The target here is a YfdX family protein from Izhakiella australiensis, and the sequence shown may be only one domain of it. The binder is a minibinder of 89 residues. Nothing here has been measured: the structures are model-generated, and the binding effects are predictions from a model that scores those interfaces.

Target sequence: MAVMTNASAAENKTSGNNSSSTAYQSQMKAVDHIAVQGLKAMYDVHYARLALFNGHPKDALKVTYQAKNLLNDDKTDWKKYVHTGKQLPNNGDSYVLINSSISQSENFTITPEKKAAIARANVKLAKGDRKGALDELHLAGIDTTDTQVFMPLKKSRQDVTKAIDLLKQNKYYEANIALKDAEDSVIIQNESTKDQHP

Starting binder sequence: MSFEELVEKVSEVLEELGIVANAQLFEHPDIPIKSEDVKNPRAQKIFEELSKIKGVEPYGFFEFKENFYFLPFKVDGKNYVLFIQLKKN

A model of the two together, with the target as the first chain:
């Protein structure tokens, strides 16, 4: 199923495919630029808030430091994961893609061939081959919706650092607000292949 | 069990539940805190089926945003997180 992955060599079919093929290629390109470190950091942010609500502020501080380390990893070329687009805010921050979730469109009839294609796609995703997984679905005639999760890098770093400072001062309510602000700054957008072809 | 074996077993659970390829599984060291009660029926079913896998101990299910959830679980003392999109009914 899921893998920590940068996976997929881009692969373009050379057949004379139309608008459906173009939307499919857009989904595949999004897969190549996923910053999983950001998703791990957002897990830590959420977990820290839960730890605070359960009376475990030392745990909250520990995982908030983990989030800071993930967001500021010196070995990560964050520029690689920056996305721009008309639907992302133009506020001076860099938005990085931290997850691309693929789901089938509703107008979908289950057949043995489509069920088998889903199984093969899941195996490929588990191995980090997101491009291959999308190929399996496309060839089986399965329309998909790609839900993309974007994180503002500078804002997330600022919120996490602020939360750490507040936690060190035992200001748990204020720290929770900073952590919530990091979560609230994440943007979710959808792209559907069915809008390209029936 | 190996990470590859875990991925295969989790993938089988999701396939049986009709969930298309919409999850990320990653190892993440954290201190486990039991989650609140799971009220989403599909989330409850995932939790139940994962609990049947030998050595797998789900211990949480947290809604992140808009039908996305984190599901932390342990396998042989290691912590993993399944990030998954589930539609609400």
């Amino acid at each position: 199923m899921a893998v920590m992955t940068n996976a997929s060599a881009a692969e373009n079919k050379t057949s004379g495919n139309n608008s459906s093929s173009t939307a499919y290629q857009s989904q595949m390109k999004a897969v190549d630029h996923i910053a999983v470190q950001g998703l791990k950091a957002m897990y830590d942010v959420h977990y820290a808030r839960l730890a605070l609500f359960n009376g475990h502020p030392k745990d909250a501080l520990k995982v908030t430091y983990q989030a800071k380390n993930l967001l500021n990893d010196d070995k990560t070329d964050w520029k690689k994961y920056v996305h721009t687009g008309k639907q992302l805010p133009n506020n001076g921050d860099s938005y990085v893609l931290i997850n691309s979730s693929i789901s089938q469109s509703e107008n979908f009839t289950i057949t043995p061939e489509k069920k088998a294609a889903i199984a093969r796609a899941n195996v490929k995703l588990a191995k980090g081959d997101r491009k291959g997984a999308l190929d399996e679905l496309h060839l089986a005639g399965i329309d998909t919706t790609d839900t993309q999760v974007f994180m503002p890098l500078k804002k997330s770093r600022q919120d996490v650092t602020k939360a750490i400072d507040l936690l060190k001062q035992n200001k748990y309510y204020e720290a929770n607000i900073a952590l919530k602000d990091a979560e609230d700054s994440v943007i979710i957008q959808n792209e559907s292949t069915k809008d390209q072809h029936p | 069990m190996s990470f590859e074996e875990l991925v295969e077993k989790v993938s089988e659970v999701l396939e049986e539940l009709g969930i298309v390829a919409n999850a990320q599984l990653f190892e993440h060291p954290d201190i486990p805190i039991k989650s609140e009660d799971v009220k989403n029926p599909r989330a409850q079913k995932i939790f139940e089926e994962l609990s049947k896998i030998k050595g797998v101990e789900p211990y949480g299910f947290f809604e992140f945003k808009e039908n996305f959830y984190f599901l932390p679980f342990k396998v042989d003392g290691k912590n993993y997180v399944l990030f998954i999109q589930l539609k609400k009914n």

How does the starting design sit? Its sheet lies across the target, with the loop after strand 1 reaching along one of the target's helices. Phe26, Phe70 and Phe83 of the binder all pack against the target's Leu39, and Phe70 also meets the target's Met42 and Tyr43. Close by, the binder's Phe62 covers the target's His46 and Leu50, while Ile33 in the loop lies among Tyr47, Ala51, Asn54 and His56. At the other edge, the binder's Phe68 packs on the target's Thr147, Val149 and Ile188. Polar contacts frame these greasy ones: the binder's Gln24 hydrogen-bonds to the target's Asn99, His28 to Asp44, Gln85 to Thr147, and Lys65 to the backbone of Glu183 and Val186. This design is the first baseline, and each mutant is compared with the baseline of its moment.

What happens when one mutant carries both Leu14→Ile, in helix 1, and Phe26→Gly, in strand 1? It is expected to be a weaker binder, so the baseline stays. Phe26 packs on the target's Leu39 and Lys40, and Gly26 touches nothing steadily. Ile14 gains a contact with the target's Thr5, but the pose shifts and the binder's Phe70 loses Leu39 too. Glycine has no side chain to fill the space a phenylalanine leaves, which probably contributes, though the two mutations are not separated.

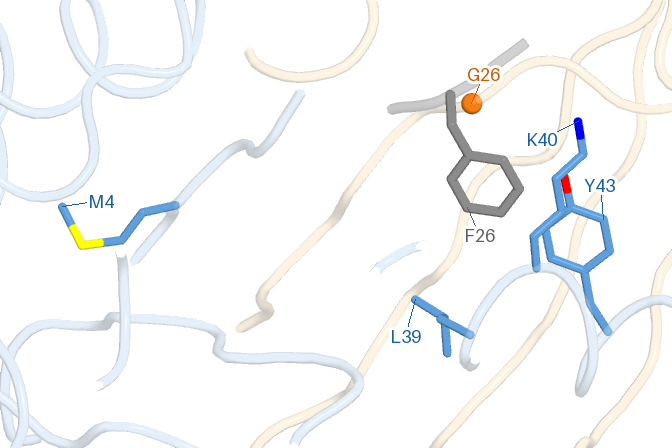
Close-up of Phe26→Gly with the target's Met4, Leu39, Lys40 and Tyr43; the old side chain is gray, the new one orange and the target's residues blue. In every panel, a dashed line is a polar contact in that particular model; the text follows the consensus of the predictions, so the two can differ.

Ile31 sits in the loop after strand 1. How does Ile31→Met compare with the baseline? The modelled interaction is about as strong as before, and the mutation is not carried forward. Ile31 offers a backbone hydrogen bond to the target's Tyr47; Met31 instead packs its side chain on Tyr43 and Tyr47. One kind of contact seems to make up for the other, since methionine is also nonpolar and suits aromatic neighbours.

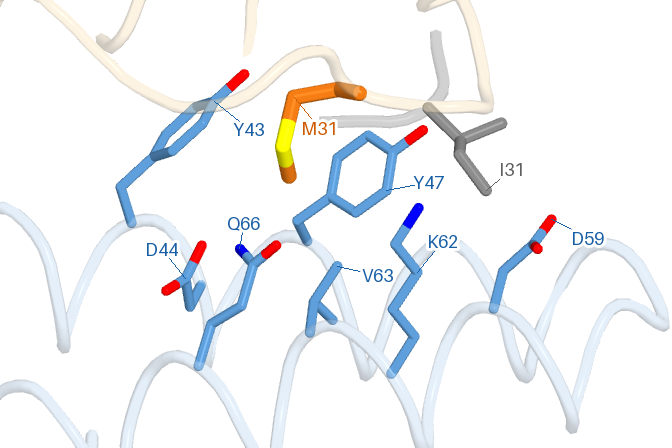
Close-up of Ile31→Met with the target's Tyr43, Asp44, Tyr47, Asp59, Lys62, Val63 and Gln66.

Now take Leu14→Ala in helix 1 together with Leu25→Arg in strand 1. Is this mutant stronger or weaker? Weaker, by prediction, and the baseline is kept. Neither original leucine has a steady target contact, and Ala14 finds none. Arg25 packs on the target's Met1, but the pose shifts, and the binder's Asn22, Phe26 and Glu66 lose their contacts with Ser101, Leu39 and Ile188. New contacts to the target's His46 and Tyr47 appear elsewhere, evidently without compensating. The contacts cannot say which mutation matters more.

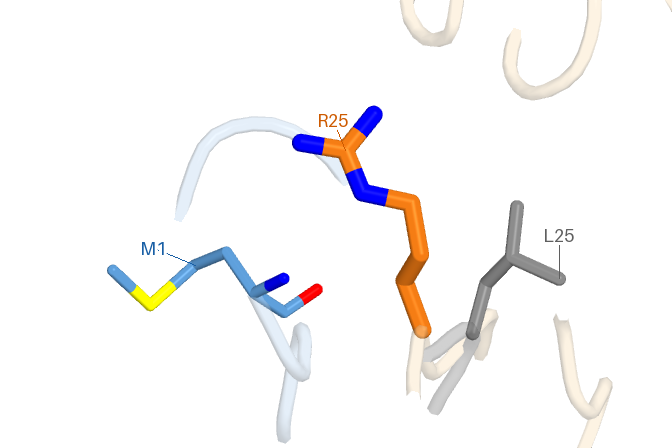
Close-up of Leu25→Arg with the target's Met1, the old binder laid onto the new pose.

Does Glu27→Gln, which removes a negative charge from strand 1, change the prediction? Hardly: the mutant is expected to bind about as well as the baseline, which remains in place. Both side chains only graze the target's Lys40. The pose shifts a little way from the old one, and the binder's Glu15 now packs on Ser20. With so little contact at position 27, the charge probably has little to act on.

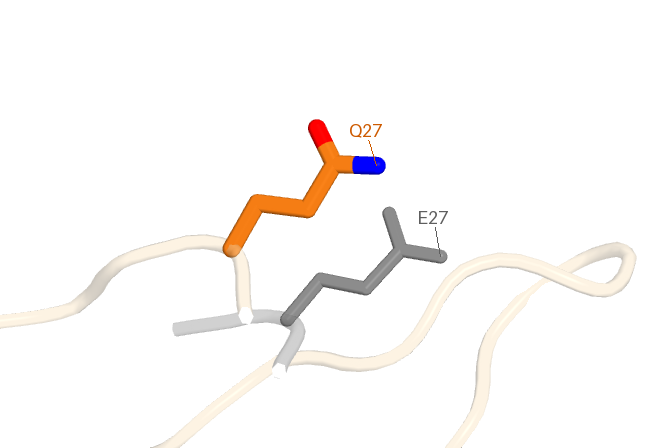
Close-up of Glu27→Gln, with no target residue close enough to be drawn.

Consider Lys65→Arg in strand 3 and Gln85→Leu in strand 5, made together. What becomes of the interface? The modelled interaction stays about level, so neither mutation is adopted. Arg65 repeats what Lys65 does, hydrogen-bonding to the backbone of the target's Glu183 and Val186 and packing on Ile188; both side chains are long and positively charged, which likely explains the match. Leu85 gives up the hydrogen bond to the target's Thr147 but packs there and on Ser101. Elsewhere the binder's Phe64 loses Val186 and Asn22 gains a backbone hydrogen bond to Ser101.

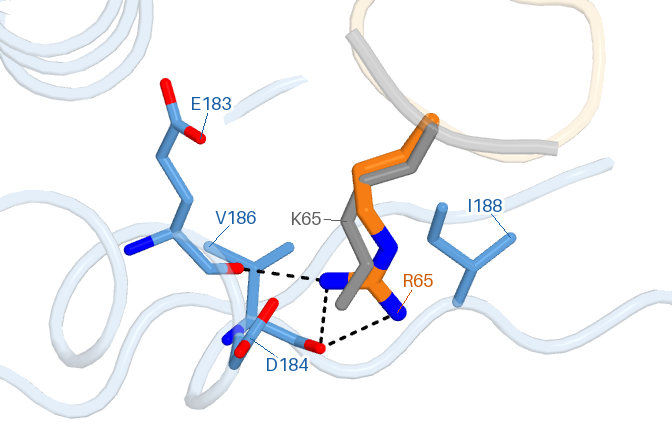
Close-up of Lys65→Arg with the target's Glu183, Asp184, Val186 and Ile188.

Suppose the loop residue Ile33 and the strand 4 residue Phe68 change together, as Ile33→Asp and Phe68→Tyr. Where does that leave the binder? About where it was, according to the prediction, and the baseline does not move. That is not obvious from the contacts. Asp33 loses everything Ile33 has, including its backbone hydrogen bond to the target's Tyr47 and its packing on four residues. Tyr68 keeps Thr147 and Ile188 but not Val149. Tyrosine remains aromatic, which may help it hold that spot; why the loss at position 33 costs so little is not explained.

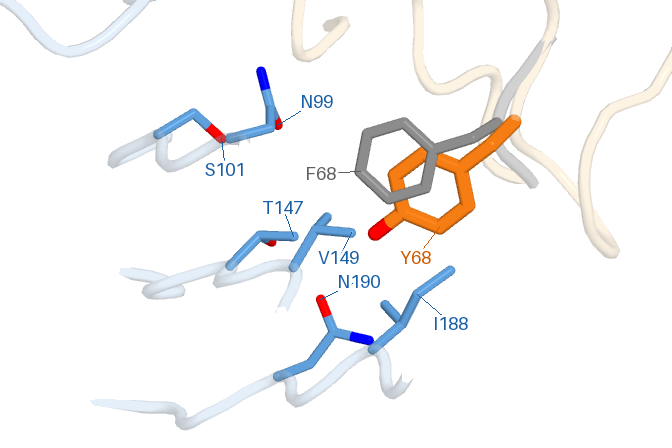
Close-up of Phe68→Tyr with the target's Asn99, Ser101, Thr147, Val149, Ile188 and Asn190.

Gln24, in strand 1, packs on the target's Leu39 and hydrogen-bonds to Asn99. What does Gln24→Arg do? The mutant is expected to be a stronger binder, and it becomes the new baseline. Arg24 gives up Leu39 but keeps the hydrogen bond to Asn99, adds side-chain hydrogen bonds to the backbone of the target's Ala30 and Ser100, and packs on Ile34. Next door, the binder's Leu25 now pairs backbone to backbone with Met28 and packs on it. Arginine is longer and can form several hydrogen bonds at once, a likely reason for the gain.

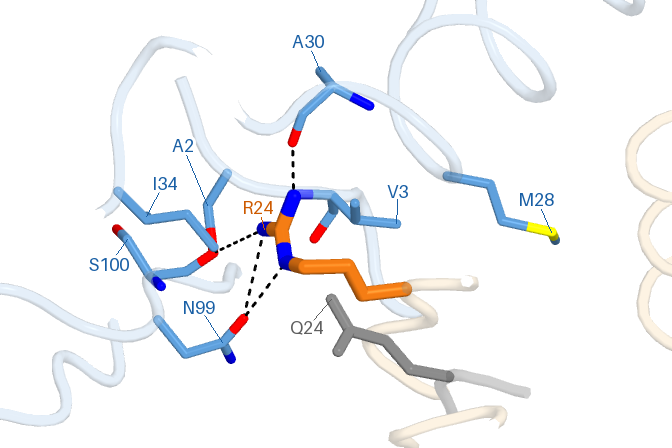
Close-up of Gln24→Arg with the target's Ala2, Val3, Met28, Ala30, Ile34, Asn99 and Ser100.

With Arg24 in place, how does a mutant with Leu25→Asp in strand 1 and Phe62→Met in strand 3 fare? Much worse: it is expected to be a far weaker binder, and the baseline stands. Asp25 loses both the backbone pairing and the packing on the target's Met28, and merely brushes Lys40. Met62 keeps Tyr43, His46 and Leu50 and adds Tyr47. The pose shifts, and in helix 1 the binder's Phe3, Val7 and Glu8 lose Lys29 and Gln25. A charged side chain is a poor stand-in for leucine beside a methionine, a plausible factor, but this mutant alone cannot assign the blame.

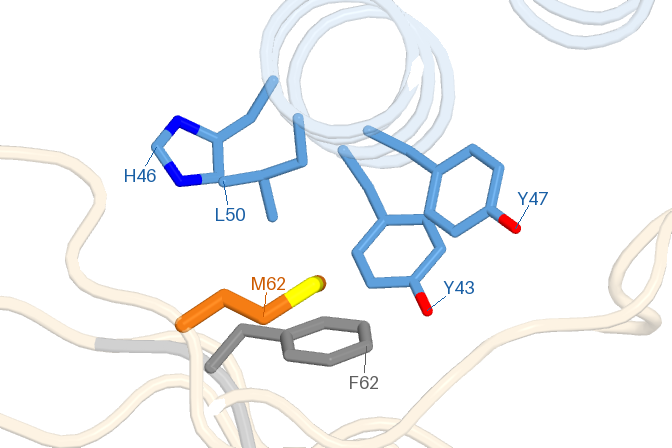
Close-up of Phe62→Met with the target's Tyr43, His46, Tyr47 and Leu50.

What if position 24 goes back, Arg24→Gln, while Phe3→Tyr is made in helix 1? The modelled interaction gets weaker, and Arg24 stays in the baseline. Gln24 packs on the target's Leu39 again but has none of arginine's hydrogen bonds to Asn99, Ala30 and Ser100. Tyr3 loses Phe3's packing on Lys29, and further along helix 1 Glu8, Ser11 and Glu15 lose Gln25 and Tyr24. The lost hydrogen bonds probably count, in line with the earlier gain from arginine, but the Phe3 change is mixed in.

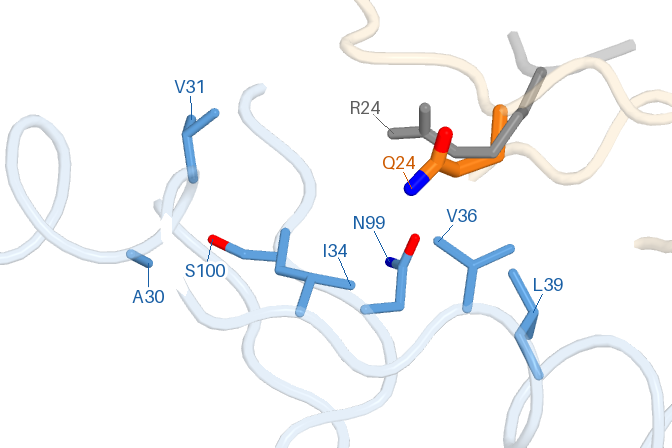
Close-up of Arg24→Gln with the target's Ala30, Val31, Ile34, Val36, Leu39, Asn99 and Ser100.

Lys34, in the loop, forms a salt bridge with the target's Asp59. Does reversing its charge with Lys34→Glu matter? Not noticeably: predicted binding is about the same, and the mutation is left out. Glu34 loses the salt bridge and sits near Asp59 with a like charge. Yet it keeps the backbone hydrogen bond to Tyr47, gains hydrogen bonds to Asn54 and His56, and packs on Tyr47, Leu50 and Ala51. These new contacts may offset the unfavourable charge.

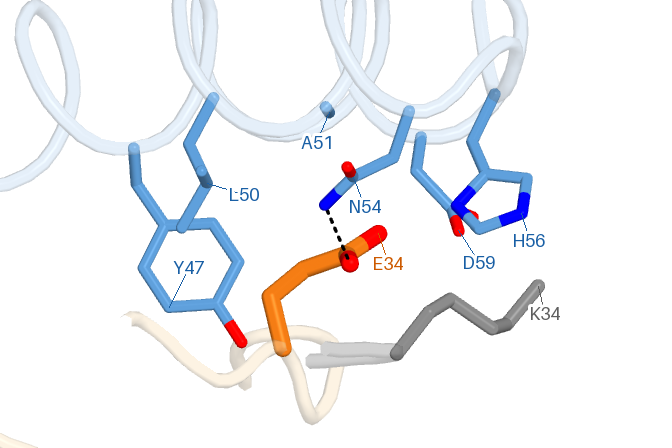
Close-up of Lys34→Glu with the target's Tyr47, Leu50, Ala51, Asn54, His56 and Asp59.

Phe26→Asp puts a charge in the middle of strand 1. What follows? A weaker binder, as predicted, so Phe26 remains. The phenylalanine packs on the target's Leu39 and Lys40, whereas Asp26 just skims Lys40. The pose shifts, and the helix 1 contacts of Phe3, Val7 and Glu8 disappear. Asp26 is small and charged, so it probably cannot replace the nonpolar packing on Leu39, even with a lysine nearby.

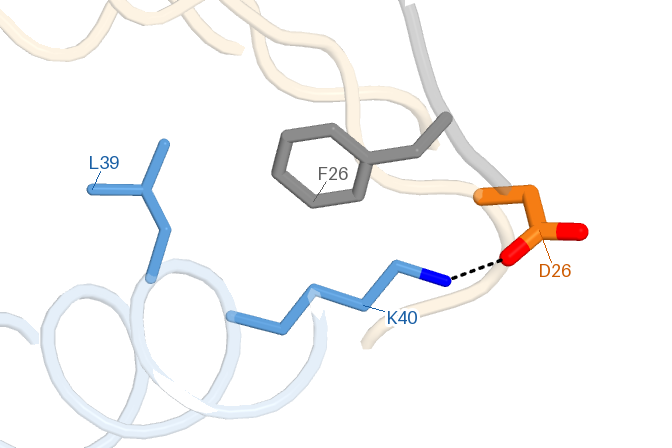
Close-up of Phe26→Asp with the target's Leu39 and Lys40.

Is one nonpolar side chain as good as another at position 70 in strand 4? Phe70→Leu tests it, and the mutant is expected to be a weaker binder; the baseline is unchanged. Phe70 spans the target's Leu39, Met42 and Tyr43, but Leu70 keeps only Tyr43. In the loop, Pro32 and Lys34 also lose their contacts with Asp59. Leucine is smaller and lacks the aromatic ring, so it likely covers less of this patch.

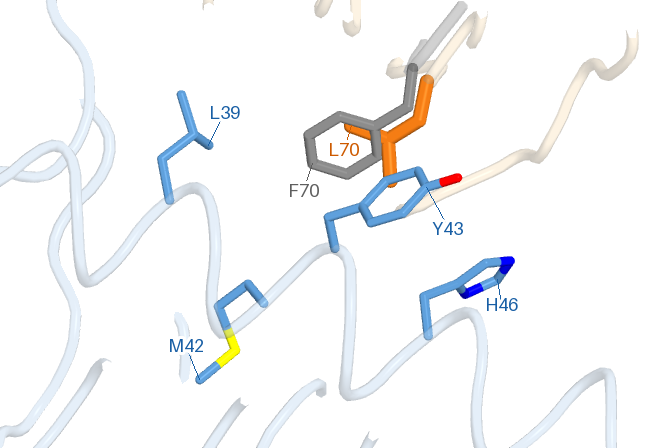
Close-up of Phe70→Leu with the target's Leu39, Met42, Tyr43 and His46.

What do Glu4→Ala in helix 1 and Glu63→Tyr in strand 3 do together? Little overall: the modelled interaction is as strong as the baseline's, and neither mutation is kept. Glu4 scarcely meets the target's Lys29, and Ala4 meets nothing. Residue 63 gains a hydrogen bond to His46, but through its backbone, not the tyrosine ring. Ile33 gains Ala51, while Glu15, Ile31 and Pro32 each lose a contact. Small gains and losses seem to cancel.

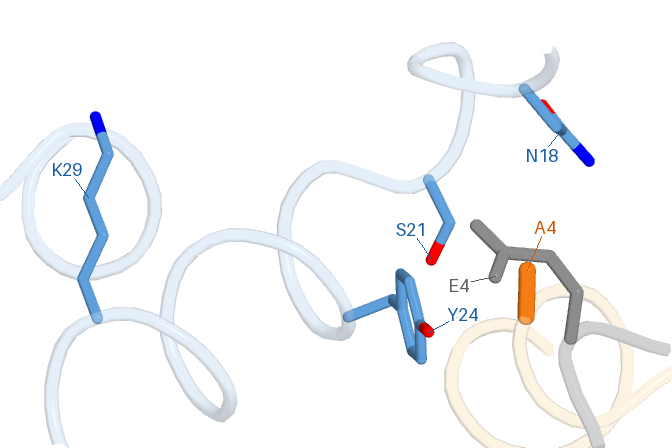
Close-up of Glu4→Ala with the target's Asn18, Ser21, Tyr24 and Lys29.

At position 68 in strand 4, how does Phe68→Lys perform? The prediction is for weaker binding, and Phe68 is retained. It packs on the target's Thr147, Val149 and Ile188; Lys68 holds on to Ile188 alone. Asn22 picks up a hydrogen bond to Ser103, but the loop loses contacts at Val63, His56 and Asp59. A charged, non-aromatic chain is probably ill suited to this largely nonpolar spot, where the earlier tyrosine, tried alongside another mutation, kept more contact.

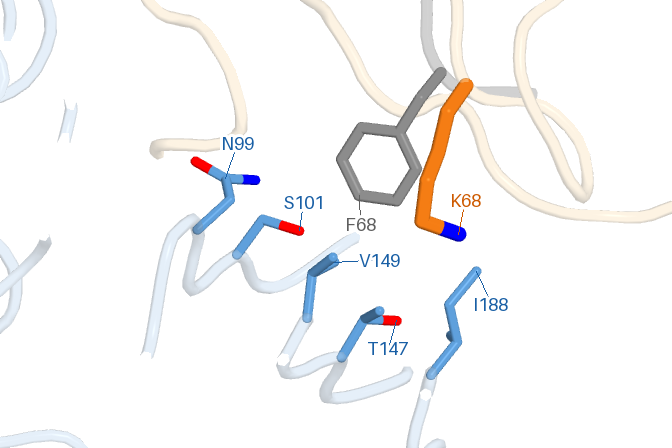
Close-up of Phe68→Lys with the target's Asn99, Ser101, Thr147, Val149 and Ile188.

Ser11 faces the target from helix 1, while Phe73 in strand 4 has no steady contact. What does the mutant with Ser11→Val and Phe73→Met do? It is expected to be a stronger binder and becomes the baseline. Ser11 packs only on the target's Tyr24; Val11 packs on Ser21, Tyr24, Gln25 and Met28. Met73, like Phe73, touches nothing steadily. Glu4 gains Lys29 and Arg24 gains a hydrogen bond to Ser101, although the salt bridge from Lys34 to Asp59 goes. The larger, nonpolar valine probably helps, but no mutant separates it from Met73.

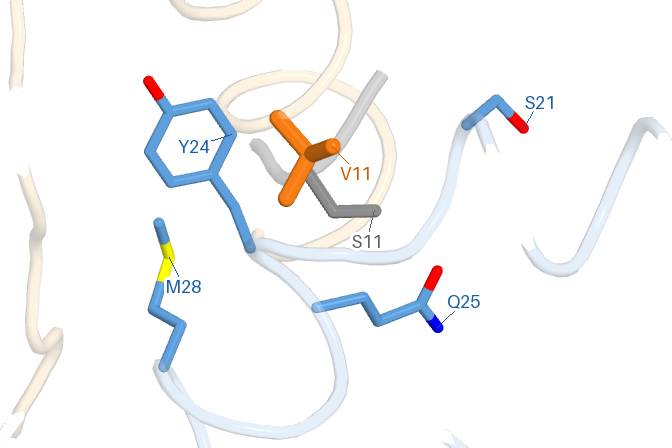
Close-up of Ser11→Val with the target's Ser21, Tyr24, Gln25 and Met28.

Two helix 1 residues now turn polar, Phe3→Gln and Leu14→Gln. Does the helix still hold? Less well: the modelled interaction gets weaker, and the baseline keeps both original residues. Gln3 loses the packing on the target's Lys29, and Gln14 trades light touches on Tyr24 and Met28 for one on Gln27. The pose shifts, Glu4 loses its packing and salt bridge with Lys29, and Val7 loses Gln25. Loss of nonpolar surface may be the cause, with the two mutations' shares unknown.

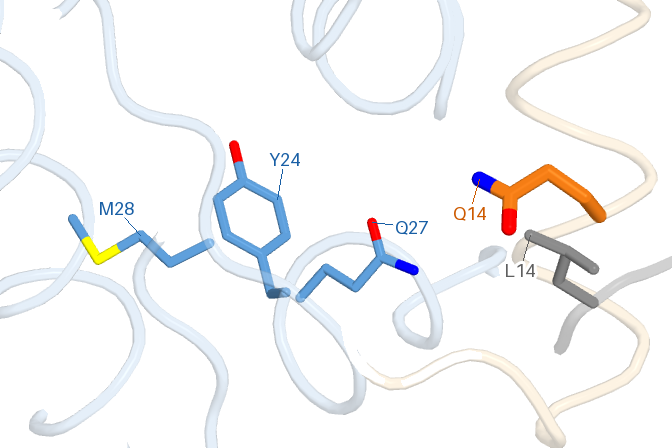
Close-up of Leu14→Gln with the target's Tyr24, Gln27 and Met28.

Phe62→Met returns, this time by itself. What does it show? Predicted binding is about equal to the baseline's, which is not replaced. Met62 packs on the target's Tyr43, His46 and Leu50, just as Phe62 does. Methionine is long and nonpolar enough, it seems, to do the same job. This also suggests that Leu25→Asp is behind most of the large loss seen when the two were paired, though that baseline lacked Val11 and Met73.

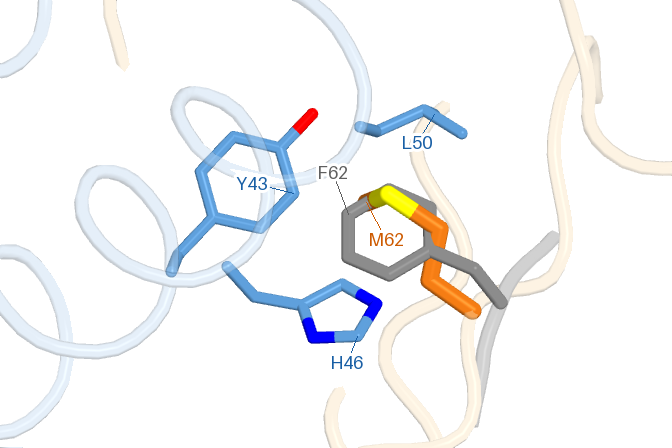
Close-up of Phe62→Met with the target's Tyr43, His46 and Leu50.

Would a bulkier nonpolar residue improve helix 1, as in Val11→Leu? No clear change is expected: the mutant is modelled to bind about as well, and Val11 stays. Leu11 keeps the target's Tyr24, Gln25 and Met28 but drops Ser21, and the binder's Leu82 loses Met28. Both side chains are nonpolar, which probably matters more here than the small difference in size.

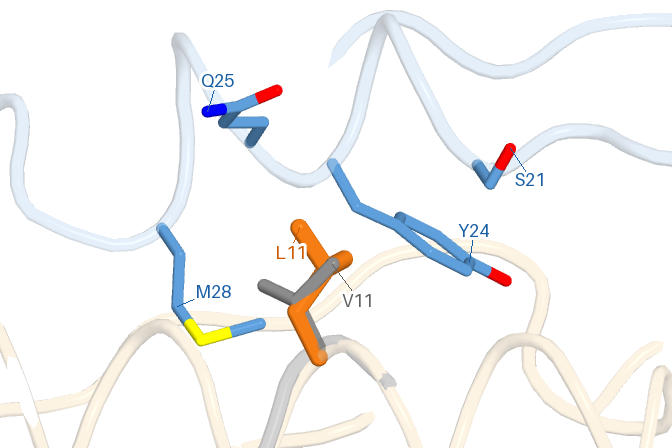
Close-up of Val11→Leu with the target's Ser21, Tyr24, Gln25 and Met28.

Which design is the overall best, then? It is the baseline carrying Gln24→Arg, Ser11→Val and Phe73→Met, expected to be a far stronger binder than the starting design.

Final binder sequence: MSFEELVEKVVEVLEELGIVANARLFEHPDIPIKSEDVKNPRAQKIFEELSKIKGVEPYGFFEFKENFYFLPMKVDGKNYVLFIQLKKN

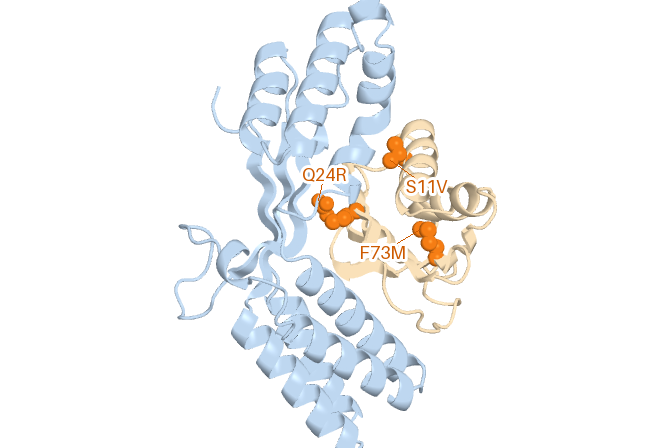
The whole final complex, target pale blue and binder pale orange, with the side chains that differ from the start as orange spheres.

What, then, does this target want from a binder? The predictions favor aromatic side chains at positions 26 and 70, over the target's Leu39, Met42 and Tyr43: glycine or aspartate at 26, and even leucine at 70, go with weaker binding, though the glycine came with a second mutation. Position 68 favors an aromatic over a lysine. Position 62 needs nonpolar bulk, and methionine serves as well as phenylalanine.

At position 24, a long side chain able to make several hydrogen bonds is favored, and arginine reaches the target's Asn99, Ser100, Ser101, Ala30 and Gln27 in the final model. Beside it, leucine at 25 looks worth keeping, since both charged replacements accompany weaker binding, always in company with another mutation. On helix 1, a nonpolar residue at 11 suits the target's Tyr24 and Met28, and phenylalanine at 3 seems useful against Lys29, although its replacements were never tested alone.

Other places are more forgiving. Position 65 accepts either long positive side chain, and positions 27, 31 and 34 tolerate the single changes tried. Above all, the predictions advise against putting charge or empty space where the binder's greasy side chains meet the target's helices.